Nanobody substitutions against a PemK-like protein

A threonine on a strand of the target, a PemK-like protein from Halobacteria, is touched by the starting nanobody's framework and by its CDR2 and CDR3 binding loops. Every structure and outcome here reflects a computed view of the interface, and none comes from a laboratory measurement.

Target sequence: MRGDSFERGDVFWAPDPYNIGGDPRPWLVLAADTIPYAGEEYICAGLTLSDLPDNIEVSDDDWIAGNDPEKTSYCSPWVLATVKHDAVAGTQGYVTTEFTHEIIQRSVEYLTEDSV

Starting binder: EVQLLESGGGEVQPGGSLRLSCAASGFTLSSYDMSWYRQAPGKQREWVSEIFSNGRTTYAESVKGRFTISRDNAKNTLYLQMSSLRAEDTAVYYCAKNSGSLETGPVDHWGQGTLVTVKP

This is the structural model for those sequences.
Amino acid sequence: MRGDSFERGDVFWAPDPYNIGGDPRPWLVLAADTIPYAGEEYICAGLTLSDLPDNIEVSDDDWIAGNDPEKTSYCSPWVLATVKHDAVAGTQGYVTTEFTHEIIQRSVEYLTEDSV
Amino acid sequence: EVQLLESGGGEVQPGGSLRLSCAASGFTLSSYDMSWYRQAPGKQREWVSEIFSNGRTTYAESVKGRFTISRDNAKNTLYLQMSSLRAEDTAVYYCAKNSGSLETGPVDHWGQGTLVTVKP
Repeated sequence: MRGDSFERGDVFWAPDPYNIGGDPRPWLVLAADTIPYAGEEYICAGLTLSDLPDNIEVSDDDWIAGNDPEKTSYCSPWVLATVKHDAVAGTQGYVTTEFTHEIIQRSVEYLTEDSV
Repeated sequence: EVQLLESGGGEVQPGGSLRLSCAASGFTLSSYDMSWYRQAPGKQREWVSEIFSNGRTTYAESVKGRFTISRDNAKNTLYLQMSSLRAEDTAVYYCAKNSGSLETGPVDHWGQGTLVTVKP
């Protein structure tokens, strides 16, 4: 049983592999208990405050807990990483199942769409 | 005004137990994810444990099986039961309210801390 682990939809803070030595950043857990090292690693998508094309807004209603009422946050479904449980430096909150599934679906589209 | 007041720290022998308390006021504790952090001398503050608003709990690997986070919603109080204490658990322990900002980090309020010393 992995009831003491993070779950799909959780948002925690951990290092960014694209900014080695930088401060931790927020990550949305997309997969937790279905991967080989369940409870030790998580497949995550990055969160950001940047309103860039193709980022997906995390609306106030998408947050169940941990929402920032003053700043809109976004998820980048192409910014994917495997994050170790030991690397978690803090926790933000968690979002709805519906939002998390939207992110997963968009991430899968990026991974499965063929180029011409 | 949000306040977090920790208590229960002290000196303990290795293998001993302590229960930390964090009395919250100015908000409903069960509406937020709540955490414990700790800071050992000369080290950066590190996350220890979280209780989610829905009651789920999670722990840093270094404390799994030894520490238990809990809350009493009627008393608006967060707890950390620490068992099998080791020298490396010596630190100031902080209660934290998780409703922070992606700009500034996950914690919007910290307690003053309570010192736990595990004697050699």

Numbering runs sequentially along each chain, without an antibody scheme. The threonine is target Thr91, which hydrogen-bonds with binder Glu50 and Asn98 and lies against binder Trp47. Each candidate modifies the running best, initially the starting binder.

1. Q: Does Asn98His + Ser101Asn tend to improve or spoil binding? A: It is predicted to spoil it. In CDR3, Asn98 hydrogen-bonds to target Thr91, while Ser101 only grazes target Trp13, Asp68 and Gln92. Histidine may be unable to reproduce the amide's bonding geometry, but the candidate has no reliable pose in which to check.

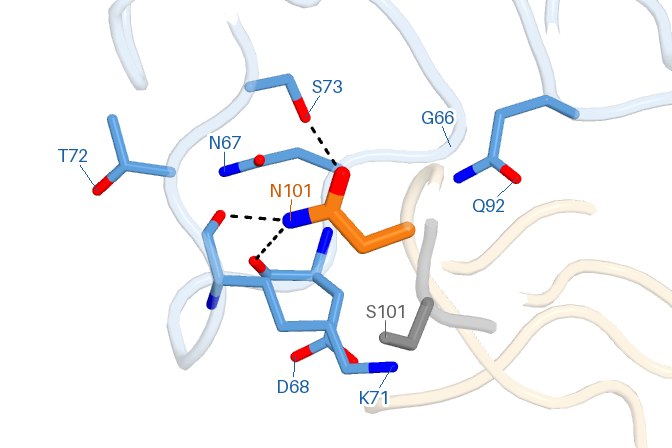
Ser101Asn near target Asp68, Lys71 and Gln92, with the old side chain gray, the new one orange and target residues blue. The close-ups each come from a single predicted structure, whose polar contacts are dashed; the text goes by what most predictions agree on, which may be fewer bonds.

2. Q: Should Thr58Asn + Gly100Leu be avoided? A: Yes, predicted binding drops. Thr58 in CDR2 rests on target Phe6 and hydrogen-bonds to the backbone of target Asp4. Gly100 in CDR3 brushes the target loop around Asp68. The new arrangement is uncertain; asparagine may pack less well on the ring, or leucine may restrict a loop that needs glycine's flexibility.

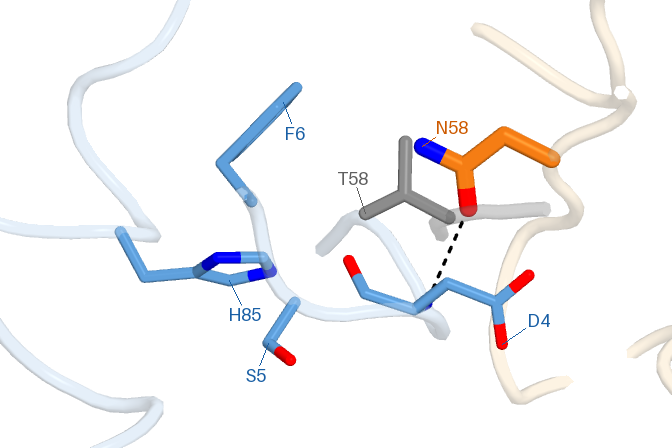
Thr58Asn beside target Asp4, Ser5, Phe6 and His85.

3. Q: Could Ser53Ile + Asn54Asp cost the binder some grip? A: No, the modelled grip tightens, and this becomes the running best. In CDR2, Ser53's hydrogen bond to target Tyr94 gives way to Ile53 packing against target Ala65. Asp54 keeps little of Asn54's contact with that tyrosine. The nonpolar contact may outweigh these losses, though neither substitution is tested alone.

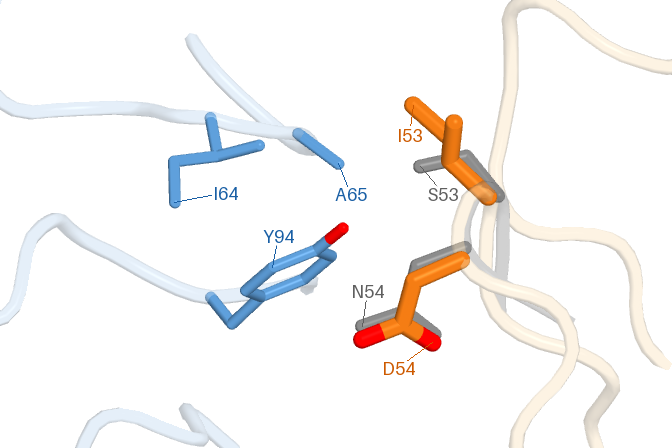
Ser53Ile + Asn54Asp beside target Ile64, Ala65 and Tyr94.

4. Q: Does Thr58Trp + Asn98Thr bind more tightly or more loosely than the running best? A: Much more loosely, by prediction. Binder Thr58 lies against target Phe6, and Asn98 hydrogen-bonds to target Thr91. The candidate cannot be placed with confidence. Tryptophan may be too bulky for the first site, and threonine too short for the second.

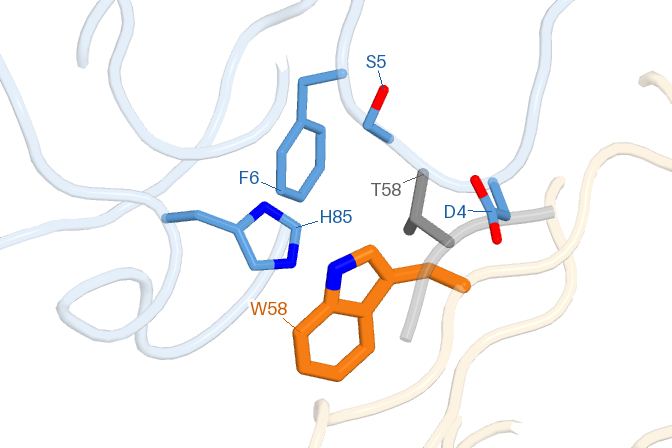
Thr58Trp beside target Asp4, Ser5, Phe6 and His85.

5. Q: If we introduce Thr57Val + Gly105Leu, should the binder improve? A: No, expect a steep decline. Thr57 in CDR2 only skims target Asp4 and Ser5, as Gly105 in CDR3 does target Trp13 and Gln92. No dependable pose emerges, and such faint contacts do not explain the loss.

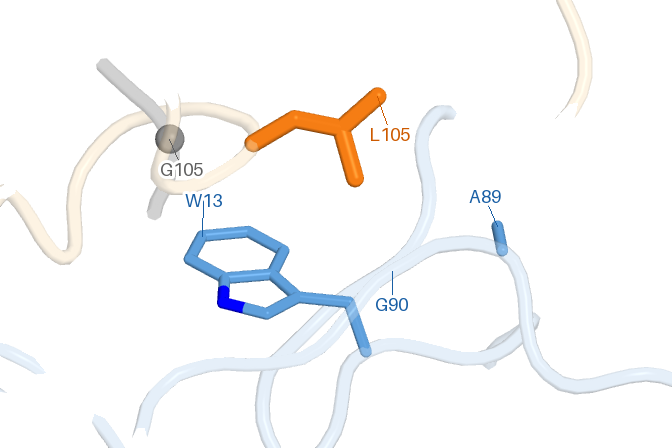
Gly105Leu beside target Trp13, Ala89 and Gly90.

6. Q: Does Arg56Met + Ser101Asn help or hurt? A: It hurts predicted binding badly. Arg56 in CDR2 forms salt bridges with target Glu7 and Asp10, and in the running best Ser101 hydrogen-bonds to target Asp68. The new contacts are unresolved, but uncharged methionine cannot form salt bridges, which plausibly contributes.

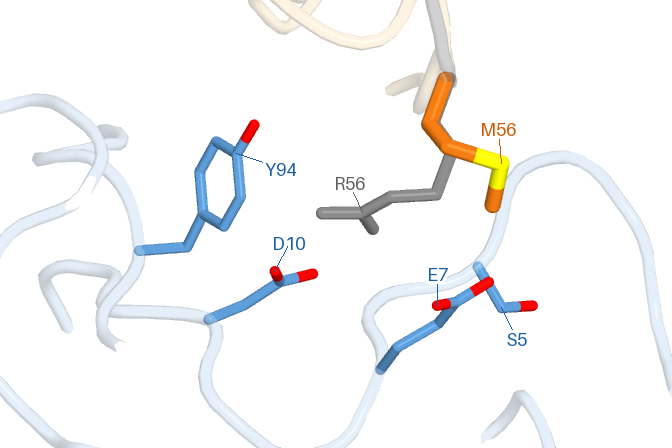
Arg56Met, laid onto the earlier design's pose, beside target Glu7, Asp10 and Tyr94.

7. Q: Is Asp33Phe + Thr58Val likely to improve or spoil binding? A: It is predicted to improve it greatly, and both substitutions join the running best. In CDR1, Asp33 hardly reaches the target, whereas Phe33 lies against target Thr91, Gly93 and Tyr94. Val58 keeps threonine's contact with target Phe6 and adds target Asp4 and Ser5. Binder Tyr37 and Asn98 gain hydrogen bonds to the target backbone at Ala89 and Thr91, respectively, although binder Ser35 loses its bond to Thr91. Better nonpolar packing is a likely reason, but the credit belongs to the pair.

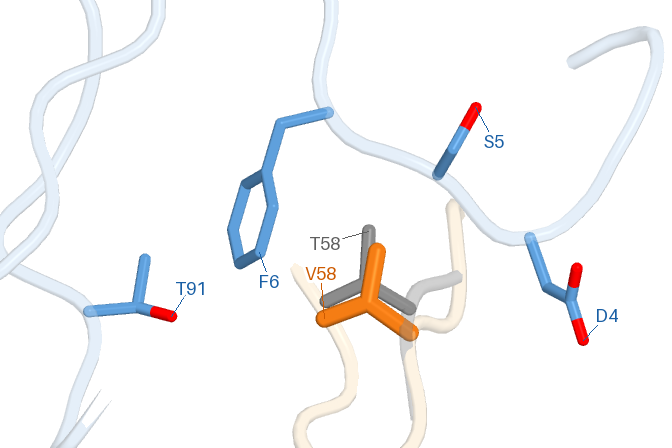
Thr58Val beside target Asp4, Ser5, Phe6 and Thr91.

8. Q: Should Phe52Tyr + Thr57Lys be avoided? A: Yes, computed binding drops sharply. Phe52 in CDR2 nestles among target Phe6, Asp10, Thr91 and Tyr94; Tyr52 retains only Thr91. Lys57, like Thr57, makes scant contact. The pose shifts, with binder Trp47 leaving target Phe6, Val88 and Ala89 for target Arg2. The added hydroxyl may not fit where the plain ring sits.

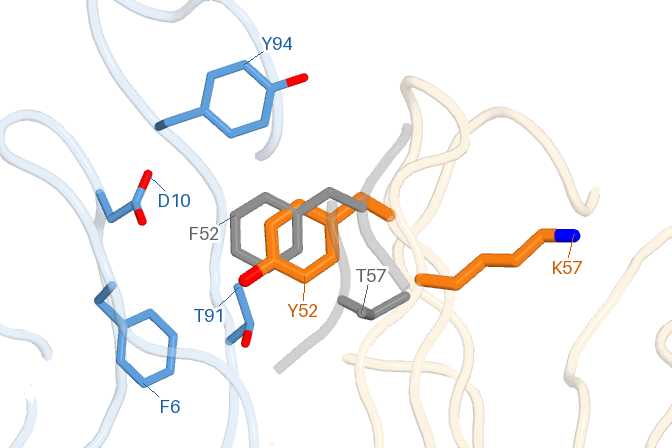
Phe52Tyr + Thr57Lys with target Phe6, Asp10, Thr91 and Tyr94.

9. Q: Could Gly105Phe + Pro106Val cost the binder some grip? A: Yes, the modelled grip loosens greatly. Phe105 finds a contact with target Ala89 that glycine lacks. However, Pro106 in CDR3 sits against target Trp13, Gly90 and Thr91, and Val106 holds no lasting contact. Proline's ring may both supply packing and keep the loop in shape.

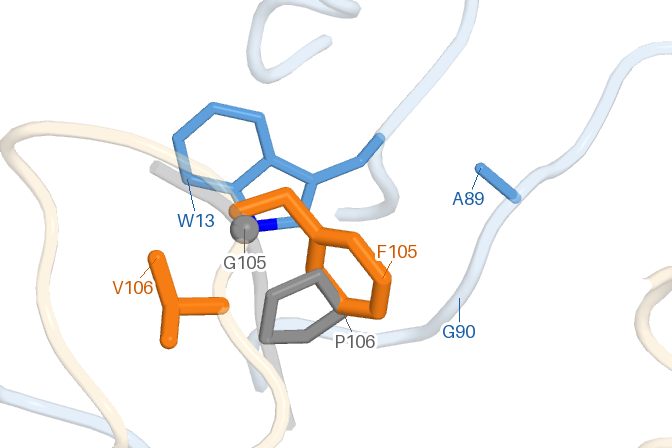
Gly105Phe + Pro106Val beside target Trp13, Ala89 and Gly90, with the old binder laid onto the new pose.

10. Q: Does Leu102Tyr + Gly105Leu bind more tightly or more loosely than the running best? A: Far more loosely, by prediction. Leu102 in CDR3 fits against target Pro26, Trp63, Asp68 and Gln92, and its backbone hydrogen-bonds to that aspartate. Binder Gly105 hardly meets the target. Both replacements add bulk and might crowd the loop, though there is no trustworthy pose to confirm this.

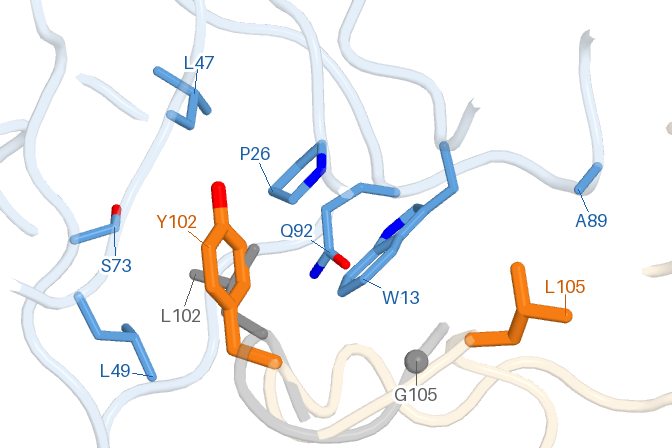
Leu102Tyr + Gly105Leu with target Trp13, Pro26, Leu49 and Gln92.

11. Q: If we introduce Phe33Tyr + Ser101Asn, should the binder improve? A: No, expect a large decline. Binder Phe33 covers target Thr91, Gly93 and Tyr94, while Ser101 hydrogen-bonds to target Asp68. The candidate's placement is uncertain. A hydroxyl on the ring could disturb the packing, and a longer polar side chain could misalign the bond.

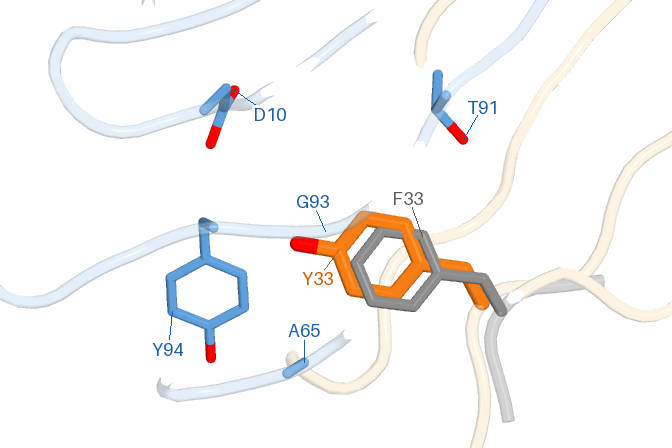
Phe33Tyr beside target Thr91, Gly93 and Tyr94.

12. Q: Does Ser101Asn + Pro106Asn help or hurt? A: It is predicted to hurt severely. CDR3 gives up both the serine bonded to target Asp68 and the proline resting on target Trp13, Gly90 and Thr91. No convincing pose results. Flexible, polar asparagine is probably a poor substitute for proline against a tryptophan ring.

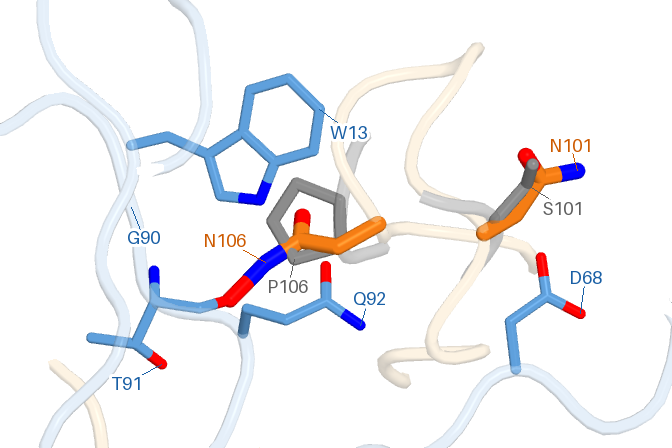
Ser101Asn + Pro106Asn with target Trp13, Asp68, Gly90 and Thr91.

13. Q: Does Arg56His + Pro106Leu tend to improve or spoil binding? A: It spoils predicted binding by a wide margin. Histidine is shorter than arginine and mostly neutral, so it is unlikely to keep the salt bridges to target Glu7 and Asp10. Leucine is nonpolar but lacks the rigidity of the proline beside target Trp13. With the pose unresolved, either could be responsible.

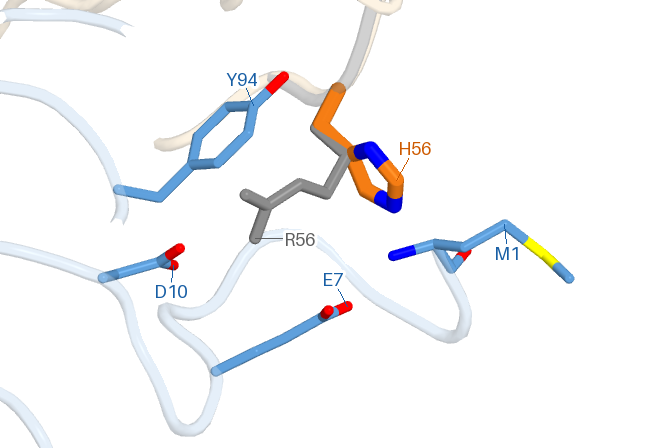
Arg56His, laid onto the earlier design's pose, beside target Glu7, Asp10 and Tyr94.

14. Q: Should Phe52Asn + Asn98Leu be avoided? A: Yes, computed binding falls steeply. Asn52 only brushes target Tyr94, giving up phenylalanine's broad packing. Leu98 touches target Thr91, but its side chain cannot make Asn98's hydrogen bond to that residue's backbone. Binder Tyr37 also loses its bond to target Ala89. Lost aromatic and polar contacts probably both matter.

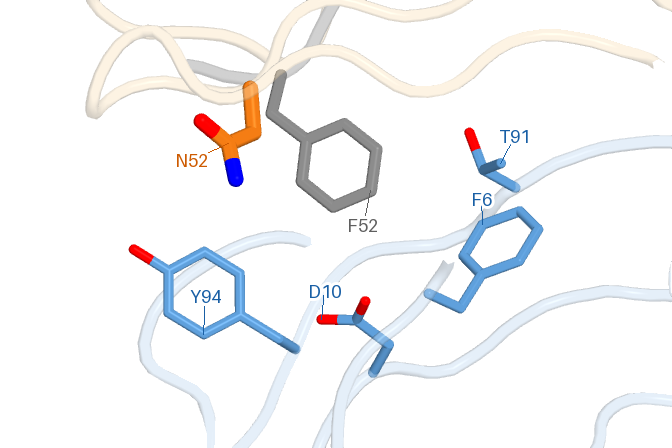
Phe52Asn beside target Phe6, Asp10, Thr91 and Tyr94.

15. Q: Could Phe33Tyr + Leu102Ile cost the binder some grip? A: Yes, the predicted grip is much looser. Ile102 preserves leucine's contacts and adds target Ser73. Tyr33 stays on target Thr91 and Gly93 but loses target Tyr94, and binder Phe52 loses both Thr91 and Tyr94. This suggests that the hydroxyl unsettles the aromatic cluster, although isoleucine may share the blame.

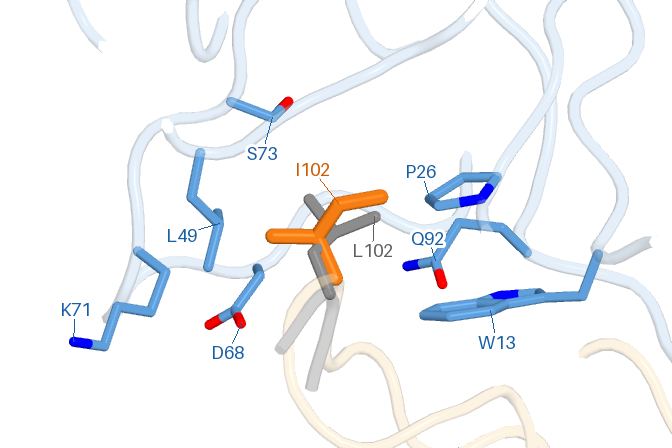
Leu102Ile beside target Pro26, Asp68, Ser73 and Gln92.

16. Q: Does Ser101Asn + Glu103Asn bind more tightly or more loosely than the running best? A: Much more loosely, as modelled. Asn101 merely grazes target Asp68, losing serine's hydrogen bond. Glu103 in CDR3 lies against target Leu49 and forms a salt bridge with target Lys71, whereas neutral Asn103 only rests on the lysine. These polar links may anchor the loop, since binder Leu102 also slips off target Trp63.

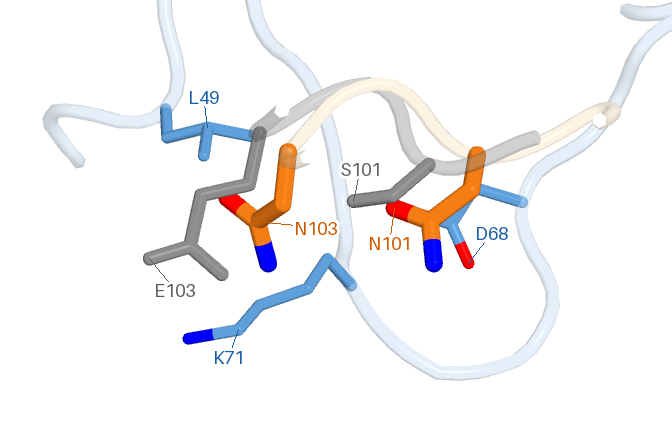
Ser101Asn + Glu103Asn beside target Leu49, Asp68 and Lys71.

17. Q: If we introduce Leu102Asn + Pro106Ser, should the binder improve? A: No, expect a sharp decline. Polar side chains replace the leucine against target Pro26 and Trp63 and the proline against target Trp13. Their contacts cannot be assigned reliably, but removing nonpolar surface from CDR3 is a plausible cause.

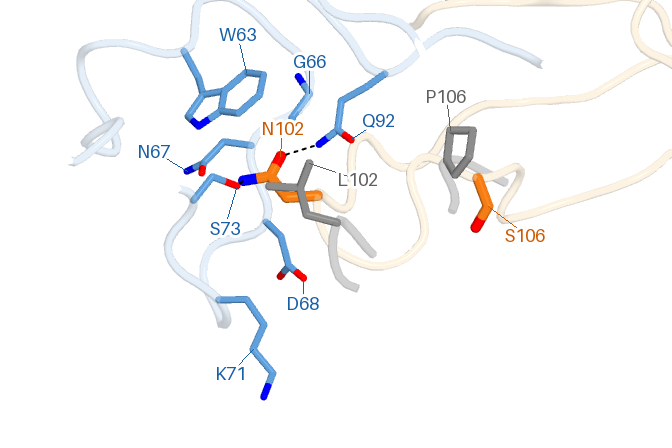
Leu102Asn + Pro106Ser with target Trp63, Asp68, Ser73 and Gln92.

18. Q: Does Phe33Trp + Tyr59Asn help or hurt? A: It hurts predicted binding greatly. Trp33 trades phenylalanine's packing partners for target Ala65, Gly66 and Gln92, and hydrogen-bonds to the target backbone at Thr91 and Gln92. In CDR2, Asn59 keeps Tyr59's contacts with target Asp4 and His85 and adds hydrogen bonds to that aspartate. Yet binder Tyr37 and Asn98 lose their bonds to the target backbone, so the new contacts may displace more useful ones.

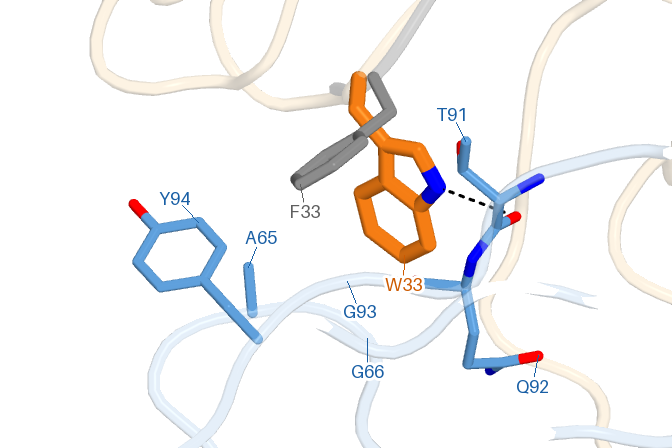
Phe33Trp beside target Ala65, Gly66, Thr91 and Gln92.

The overall best is candidate 7, carrying Asp33Phe + Ser53Ile + Asn54Asp + Thr58Val. It is predicted to bind far better than the start, and its interface is modelled with moderate confidence.

Final binder: EVQLLESGGGEVQPGGSLRLSCAASGFTLSSYFMSWYRQAPGKQREWVSEIFIDGRTVYAESVKGRFTISRDNAKNTLYLQMSSLRAEDTAVYYCAKNSGSLETGPVDHWGQGTLVTVKP

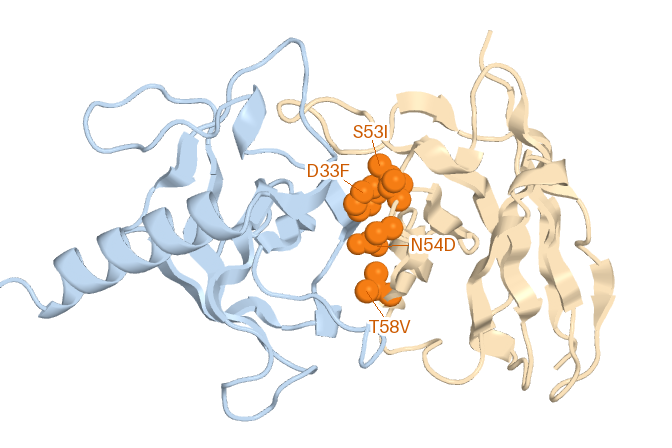
The whole final complex, with the target pale blue, the binder pale orange and side chains that differ from the start as orange spheres.

The predictions favor a binder that covers the target strand from Ala89 to Tyr94, and nearby Phe6, with closely fitting nonpolar side chains: phenylalanine at binder positions 33 and 52, tryptophan at 47 and compact valine at 58. Binder Tyr37, Glu50 and Asn98 supply hydrogen bonds to that strand. Binder Ile53 and Asp54 are favored as a pair, though neither is a main contact in the final model.

They also favor matched charges, with binder Arg56 facing target Glu7 and Asp10, and binder Glu103 facing target Lys71. In CDR3, they favor small Ser101 for bonding to target Asp68, Leu102 against target Pro26 and Trp63, and Gly105 followed by Pro106 beside target Trp13.

Because the substitutions come in pairs, advice on single positions remains an inference. The predictions argue against enlarging either phenylalanine, neutralizing binder position 56 or 103, adding bulk at 58, 100, 101 or 105, and replacing binder Asn98, Leu102 or Pro106.